Side-chain swaps in a nanobody against a tetratricopeptide repeat protein

The target, a tetratricopeptide repeat protein from Chloroflexota: MLNLKDISVKEAIEHIKNKRIENKKKFDETYKKAEKLIESGKFEEAQKLTQEDVLGFYPVYADAEEKEKAGNLEEAAELYWRNIYTNGTDAPANSKRLLIVLRKLGRLSDELKVAEIYSNFVSKNDYPVIEKRIEDIKGRMSR

The starting nanobody (VHH): QVQLQESGGGLVQPGGSLRLSCAASGTALFLGTTGWYRQAPGKERELVASIDGAGIKDYAESVEGRFTISRDNVKNTLYLQMNSLKPEDTAMYYCRDDYKESWGQGTQVTVSS

This is the structural model for those sequences.
């Protein structure tokens, strides 16, 4: 069962930033190798390399989607959060699904915490959407 | 030199379908997140759909269920299948590659009765 009570928004943001910095170093190294393979006509090998070395987020995301689809919402939430916090994914769909699952579970306090964390990483185009969601969550919590 | 060339736009009636293509050269689209953005007159450019290097897809709420993003890594081409088109989908549609921070020139989609 996912428990966010002892994690502050500021601490989570710093932790996730560090994970993303670590990922970027690995991504840069792997992408340089992949570019050389592409230049040699080895497109499929380059694709496999990036999936094996850089994009380990997908299996966790796929498992979370399967759990969510099966109605195992607490397990899905734990997996979506693990992908953000432990693995440092920058896939917006992962964060958005976590928000949806927490809403379905009625966990407004946790949904707010995740939304505030995500708002620090979201693109400019998505920022107004997440800000509107934060306002909506706060409104629901005040009732 | 990175080049992104969109095609497939046009004029279509409400309820119709279009398939946009974005052919890339000078980069490989699977190296990062790629996506489709749109900009209607007088509005800011907004994300429509994206697909990351692992294949995880993301959609704007307004298009989910109607639009499908896909990427052919062999042809190095990004696609957007747009079904059940509405007048509100009228915009210039742009392809973007985040890894090389590059935009295409755009292709116009107009949905009008």
């Amino acid at each position: 069962m996912l428990n966010l009570k002892d994690i502050s928004v500021k601490e989570a943001i710093e932790h996730i930033k560090n994970k993303r910095i670590e990922n970027k170093k690995k991504f840069d190294e792997t992408y340089k190798k992949a570019e050389k393979l592409i230049e040699s006509g080895k497109f499929e090998e380059a694709q496999k390399l990036t999936q094996e070395d850089v994009l380990g987020f997908y299996p966790v995301y796929a498992d979370a989607e399967e759990k969510e689809k099966a109605g195992n919402l607490e397990e899905a939430a734990e997996l979506y959060w693990r992908n953000i916090y432990t693995n440092g994914t920058d896939a917006p769909a992962n964060s958005k699904r976590l928000l949806i699952v927490l809403r379905k579970l009625g966990r407004l306090s946790d949904e707010l915490k995740v939304a505030e964390i995500y708002s620090n990483f979201v693109s400019k185009n998505d920022y107004p959407v997440i800000e509107k969601r934060i306002e909506d969550i706060k409104g629901r919590m005040s009732r | 030199q990175v080049q992104l060339q969109e095609s497939g736009g046009g004029l279509v009636q409400p309820g119709g379908s279009l398939r946009l293509s974005c052919a890339a050269s000078g980069t490989a689209l699977f190296l990062g997140t790629t996506g489709w953005y749109r900009q209607a007159p007088g509005k800011e450019r907004e994300l429509v759909a994206s697909i990351d290097g692992a294949g995880i897809k993301d959609y704007a709420e307004s298009v989910e269920g109607r639009f499908t993003i896909s990427r052919d890594n062999v042809k190095n081409t990004l696609y957007l299948q747009m079904n059940s088109l509405k007048p509100e989908d009228t915009a210039m549609y742009y392809c973007r590659d985040d890894y090389k921070e590059s935009w295409g020139q755009g292709t116009q989609v107009t949905v009008s009765s």

Residues are numbered sequentially along each chain, not by an antibody scheme. All structures and outcomes here were computed with a structural model, so they are plausible predictions that no measurement has confirmed.

The site was mostly helical. In the starting design, A28 and F30 of the binder's CDR1 loop covered a largely hydrophobic patch formed by target I38, F43, A46 and Q47, with framework N73 and N76 at its edge. Binder L31 lay against target Y31. From CDR2, I56 rested on target Y58, Y61 and A91, and D58 formed a salt bridge with target K96. From CDR3, Y99 met target Y31 and E35, and K100 paired with the same glutamate.

Each variant was made from the best design so far, called the reference, and compared with it. The starting design was the first reference.

1. F30M, in CDR1, left predicted affinity about the same, and the reference stayed. Methionine kept the phenylalanine's contacts with target I38, A46 and Q47 but lost target F43, while binder L31 gained a contact with target E35. A flexible hydrophobic side chain could apparently stand in for the ring on this patch.

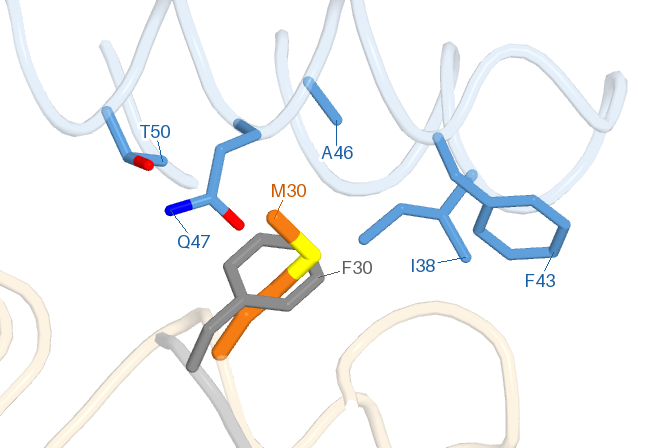
F30M beside target I38, F43, A46 and Q47, with the old side chain in gray, the new one in orange and target residues in blue. Only one of the repeated predictions is pictured each time, with dashes for its possible hydrogen bonds; the text counts only contacts that most of the models share.

2. D58P, in CDR2, brought a large predicted loss and was dropped. The aspartate had formed a salt bridge with target K96, and the variant could not be placed reliably on the target. Proline removes the charge and also restricts the backbone, so either effect could have been responsible.

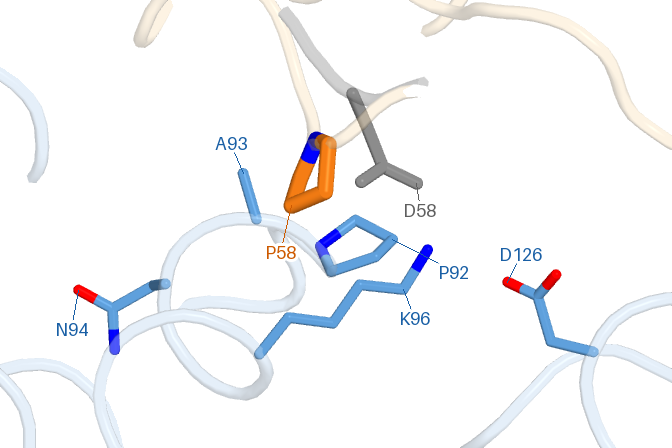
D58P laid onto the reference pose, near target P92, A93, K96 and D126.

3. F30I, I56W and Y99W, one swap in each CDR, together came out far behind in the prediction. The old side chains had covered the target's I38 patch, its Y58 and Y61 rings, and its Y31 and E35, respectively. No dependable binding arrangement emerged for the new ones. The bulky tryptophans may have crowded the interface, but the loss could not be assigned to any one swap.

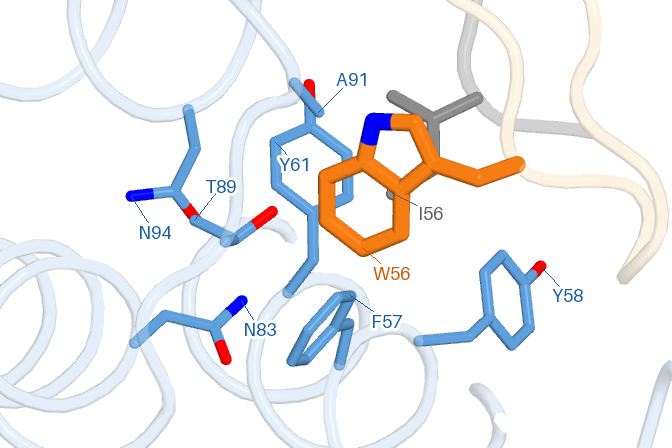
I56W among target F57, Y58, Y61 and A91.

4. With I56M alone, in CDR2, predicted affinity was much lower. Isoleucine had nestled against target Y58, Y61 and A91, whereas the methionine variant had no well-defined position on the target. Both residues are hydrophobic, which suggests that shape mattered here: a compact, branched side chain may fit beside these rings better than a longer, more mobile one.

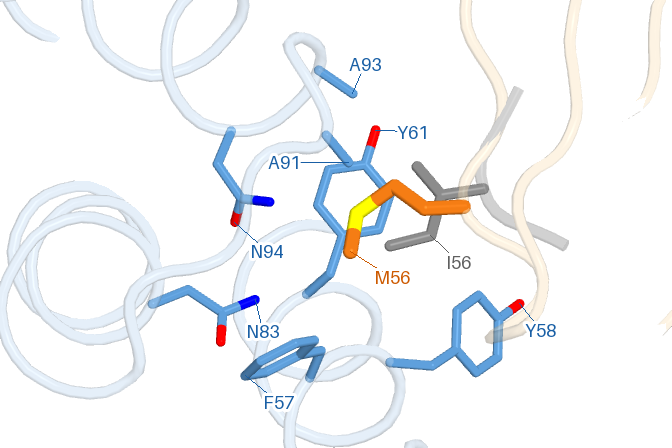
I56M with target F57, Y58, Y61 and A91.

5. Combining F30W in CDR1 with G53Y and D58Q in CDR2 gave a large predicted loss. Binder F30 had sat on the hydrophobic patch, G53 had made no steady contact, and D58 had paired with target K96. The new complex was too uncertain for its contacts to be read. Added bulk and lost charge were both possible causes, and this variant could not separate them.

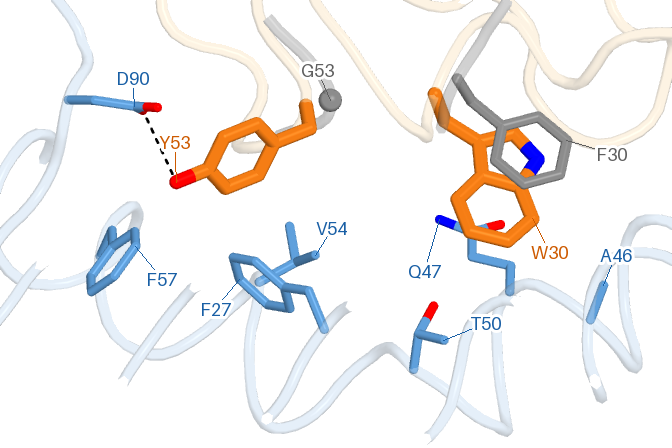
F30W and G53Y with target F27, A46, Q47, T50, V54 and F57.

6. Y99L, in CDR3, came out level with the reference and was not kept. Leucine still lay against target Y31 but gave up the tyrosine's contact and hydrogen bond with target E35. Elsewhere, binder A54 picked up a contact with target V54. The hydrogen bond seemed dispensable, as can happen when water satisfies the same groups about equally well.

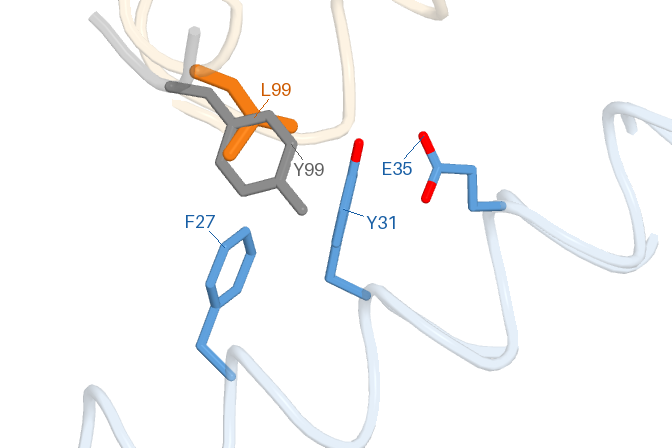
Y99L next to target F27, Y31 and E35.

7. D58Q, this time alone, fell far behind in the prediction. With the aspartate that had paired with target K96 replaced, the model found no convincing placement for the binder. Glutamine is polar and lacks proline's backbone restriction, so the missing negative charge was the simplest explanation for both. This swap could also have been enough to account for variant 5, leaving the effects of F30W and G53Y unknown.

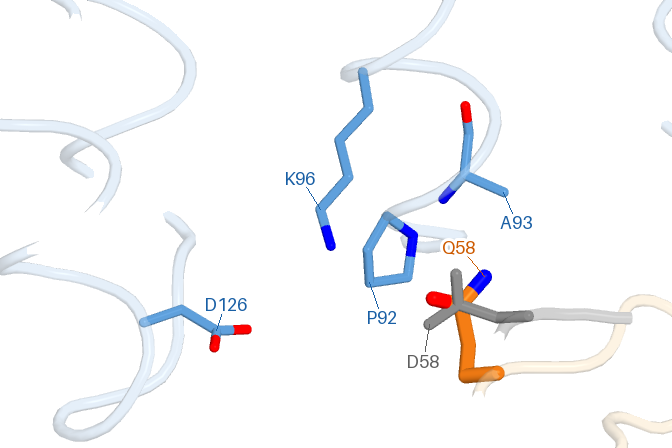
D58Q near target P92, A93, K96 and D126.

8. A28W, in CDR1, produced no clear change in predicted affinity and was not carried forward. Tryptophan touched target I38 and F43, just as alanine had. Binder L31 gained a contact with target E35, binder E46 reached target N125, and binder Y59 made a backbone hydrogen bond to target K96. The position evidently had room for a large ring, but extra contacts did not amount to a better design.

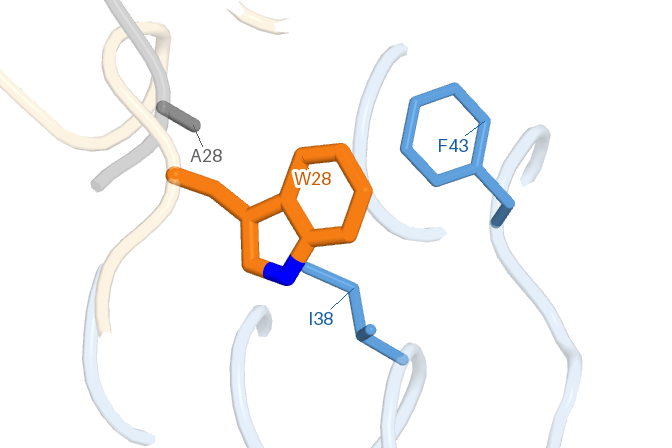
A28W beside target I38 and F43.

9. F30D, in CDR1, sharply lowered predicted affinity. Phenylalanine had covered target I38, F43, A46 and Q47, and the aspartate variant could not be positioned with any certainty. Since methionine had been tolerated, the likely requirement was a hydrophobic side chain. Burying a carboxylate on this patch would strip it of water without offering a countercharge.

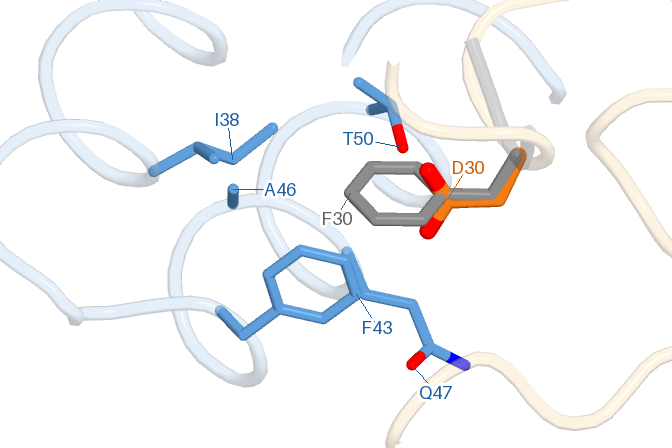
F30D laid onto the reference pose, with target I38, F43, A46 and Q47.

10. A28H in CDR1, with D52Q and G53S in CDR2, came out ahead in the prediction and became the reference. Binder D52 had only grazed target A91, whereas glutamine rested against it and hydrogen-bonded to target D90. Serine reached target Y31, where glycine had had no steady partner. Histidine kept the alanine's contact with target I38 but lost target F43. Elsewhere, binder L31 met target E35, binder E44 formed a salt bridge with target K124, and binder E46 touched target N125. Replacing an acid near target D90 with a neutral hydrogen-bond donor was chemically sensible, but no variant isolated its contribution. All three swaps were carried forward.

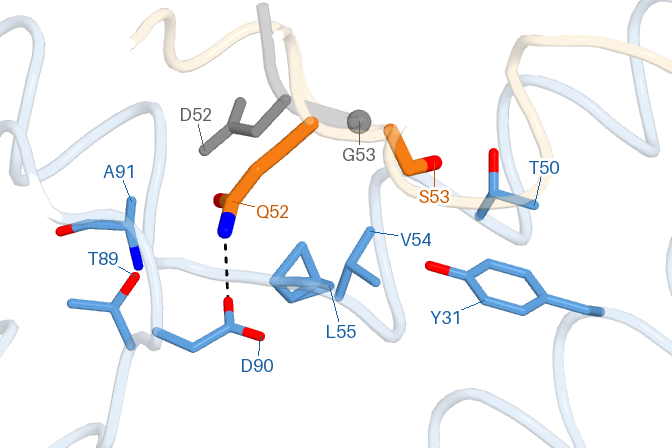
D52Q and G53S with target Y31, T50, V54, D90 and A91.

11. Y99I, in CDR3, made little difference to the prediction, so the tyrosine stayed. Isoleucine lay against target F27 and Y31 and lost the hydrogen bond to target E35. Binder L31 shifted from target E35 to I38, binder E46 left target N125, and binder N73 lost a hydrogen bond to target Q47. As with leucine, nonpolar contact with the target's aromatic surface appeared sufficient.

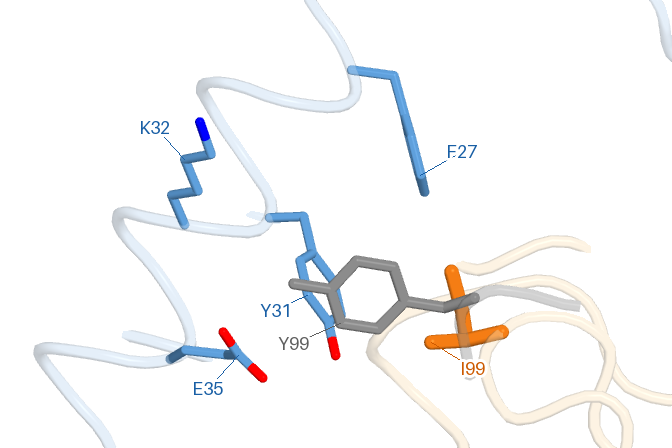
Y99I near target F27, Y31, K32 and E35.

12. A54G, in CDR2, yielded a predicted gain and joined the reference. Alanine had leaned on target Y58, and glycine made a backbone hydrogen bond to it instead. The neighbors adjusted as well: binder Q52 came against target Y58, and binder S53 touched target T50 and hydrogen-bonded to target Y31, although binder L31 lost its contact with that ring. Removing the methyl group probably let the loop settle closer or take a backbone shape that suits glycine.

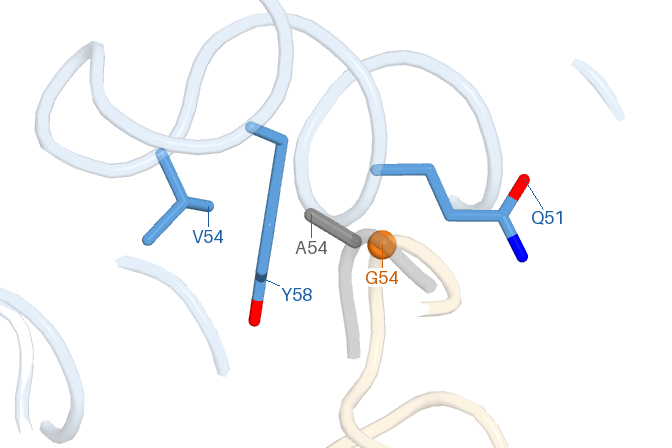
A54G with target Q51, V54 and Y58.

13. With T34V, in CDR1, predicted affinity was higher, and this variant became the reference. Neither threonine nor valine made steady contact with the target. Binder L31 regained target Y31 and binder Y99 reached target F27 and D28. Meanwhile, binder S53 lost its hydrogen bond to target Y31, and binder N73 let go of target Q47. These mixed changes did not clearly explain the gain. Exchanging a hydroxyl for a methyl group may have altered packing within the nanobody, and with it the set of the loops.

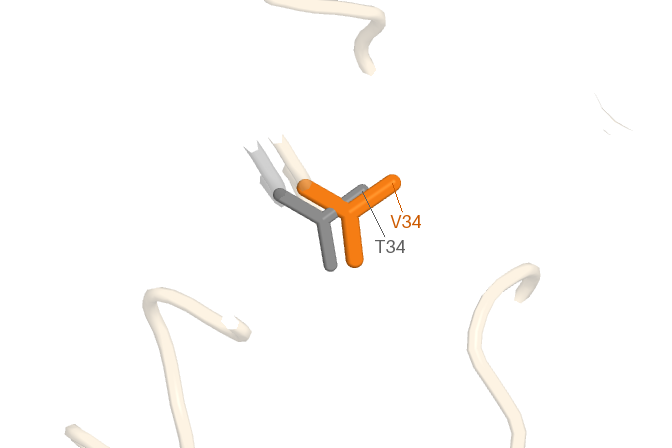
T34V, with no target residue close enough to be drawn.

14. T33E in CDR1, combined with Q52F and S53G in CDR2, came out behind in the prediction and was set aside. Binder T33 had made no steady contact, and glutamate put a negative charge close to target D90. Phenylalanine lay on target D90, A91 and P92 but could not make the glutamine's hydrogen bonds to target Y58 and D90. Glycine only brushed target F57, giving up the serine's hydrogen bonds to target Y58 and the backbone of target T50. Binder L31 gained a contact with target A34. Charge repulsion and the lost polar network were both plausible causes, in unknown proportions.

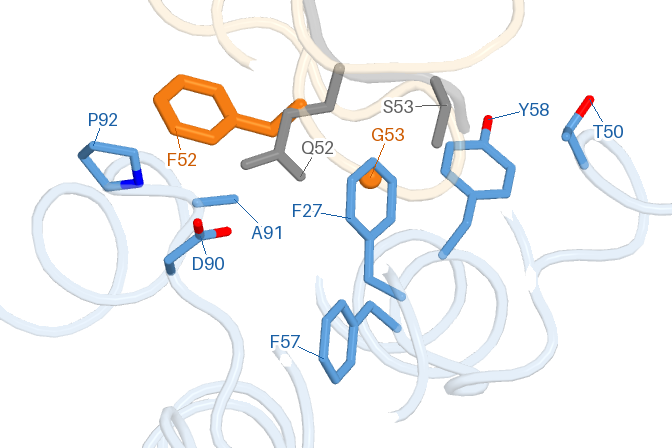
Q52F and S53G among target T50, F57, Y58, D90, A91 and P92.

15. D58I, in CDR2, caused a large predicted loss. In the reference, the aspartate touched target P92 and paired with target K96, though it also sat near the like charge of target D126. The isoleucine variant gave no trustworthy complex. Any relief from that repulsion was apparently outweighed by losing the salt bridge, in agreement with the proline and glutamine results.

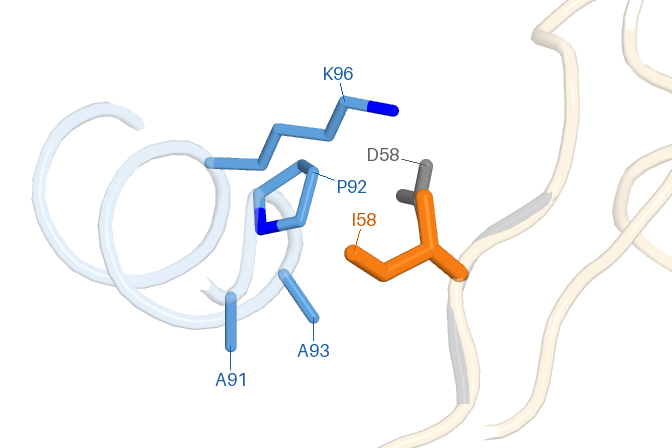
D58I laid onto the reference pose, near target A91, P92, A93 and K96.

16. G32M in CDR1, with Y99G and K100G in CDR3, left predicted affinity much lower. Binder G32 had skimmed target F27 and Y31, binder Y99 had covered both along with target D28, and binder K100 had lain on target Y31 while pairing with target E35. How the variant would sit on the target was unresolved. The glycines removed contacting side chains and may have loosened CDR3, while methionine may have lacked room, but these effects were not tested separately.

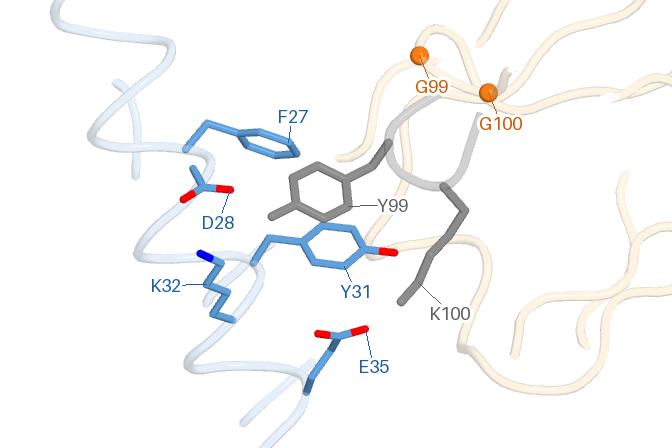
Y99G and K100G laid onto the reference pose, with target F27, D28, Y31 and E35.

17. Y99R, in CDR3, ended up far behind in the prediction, and the reference stayed. Arginine kept the contact with target Y31 and formed a salt bridge with target E35, but lost the tyrosine's contacts with target F27 and D28. Binder K100 also came away from target Y31. Leucine had been tolerated in an earlier reference while touching only that ring, so reduced contact was probably not the whole explanation. A charged group may have suited this aromatic surface poorly, or competed with binder K100.

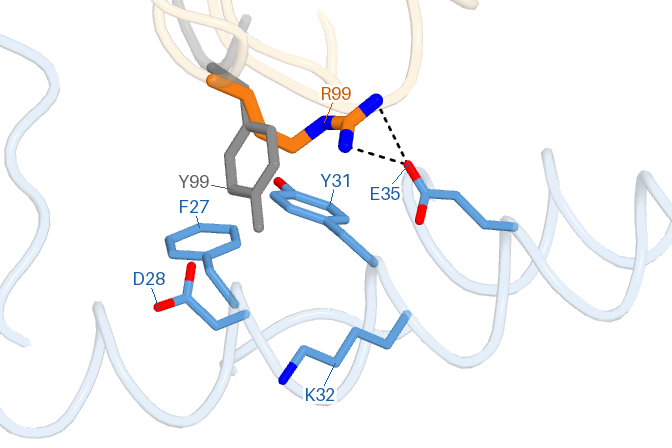
Y99R beside target F27, D28, Y31, K32 and E35.

The best design overall was variant 13, which carried A28H, T34V, D52Q, G53S and A54G. It came out far ahead of the starting design in the prediction, and its interface was modelled with confidence.

Its sequence: QVQLQESGGGLVQPGGSLRLSCAASGTHLFLGTVGWYRQAPGKERELVASIQSGGIKDYAESVEGRFTISRDNVKNTLYLQMNSLKPEDTAMYYCRDDYKESWGQGTQVTVSS

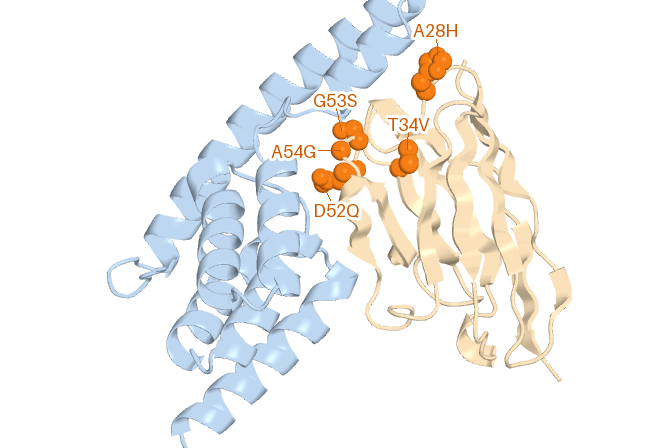
The whole final complex, with the target in pale blue, the binder in pale orange and the side chains that differ from the start as orange spheres.

For this target, the predictions favored keeping three binder anchors. Position 30 needed a hydrophobic side chain on target I38 and its neighbors, where phenylalanine and methionine served about equally. Position 56 favored branched isoleucine against target F57, Y58, Y61 and A91. Position 58 favored aspartate opposite target K96, and every replacement tried brought a large predicted loss.

Around these anchors, the predictions favored a CDR2 able to hydrogen-bond to target T50, Y58 and D90. That meant glycine at binder position 54, with Q52 and S53, which were supported only as a group with H28. Valine was preferred to threonine at binder position 34, apparently indirectly. Binder position 28 was permissive, and position 99 accepted tyrosine, leucine or isoleucine against target Y31, next to the salt bridge from binder K100 to target E35.

The binder changes to avoid, by the same predictions, were an acid at 30, methionine at 56, loss of the acid at 58 and arginine at 99. Combinations that stripped the side chains from positions 99 and 100, or that put an acid near target D90 while removing CDR2 hydrogen bonds, were also disfavored.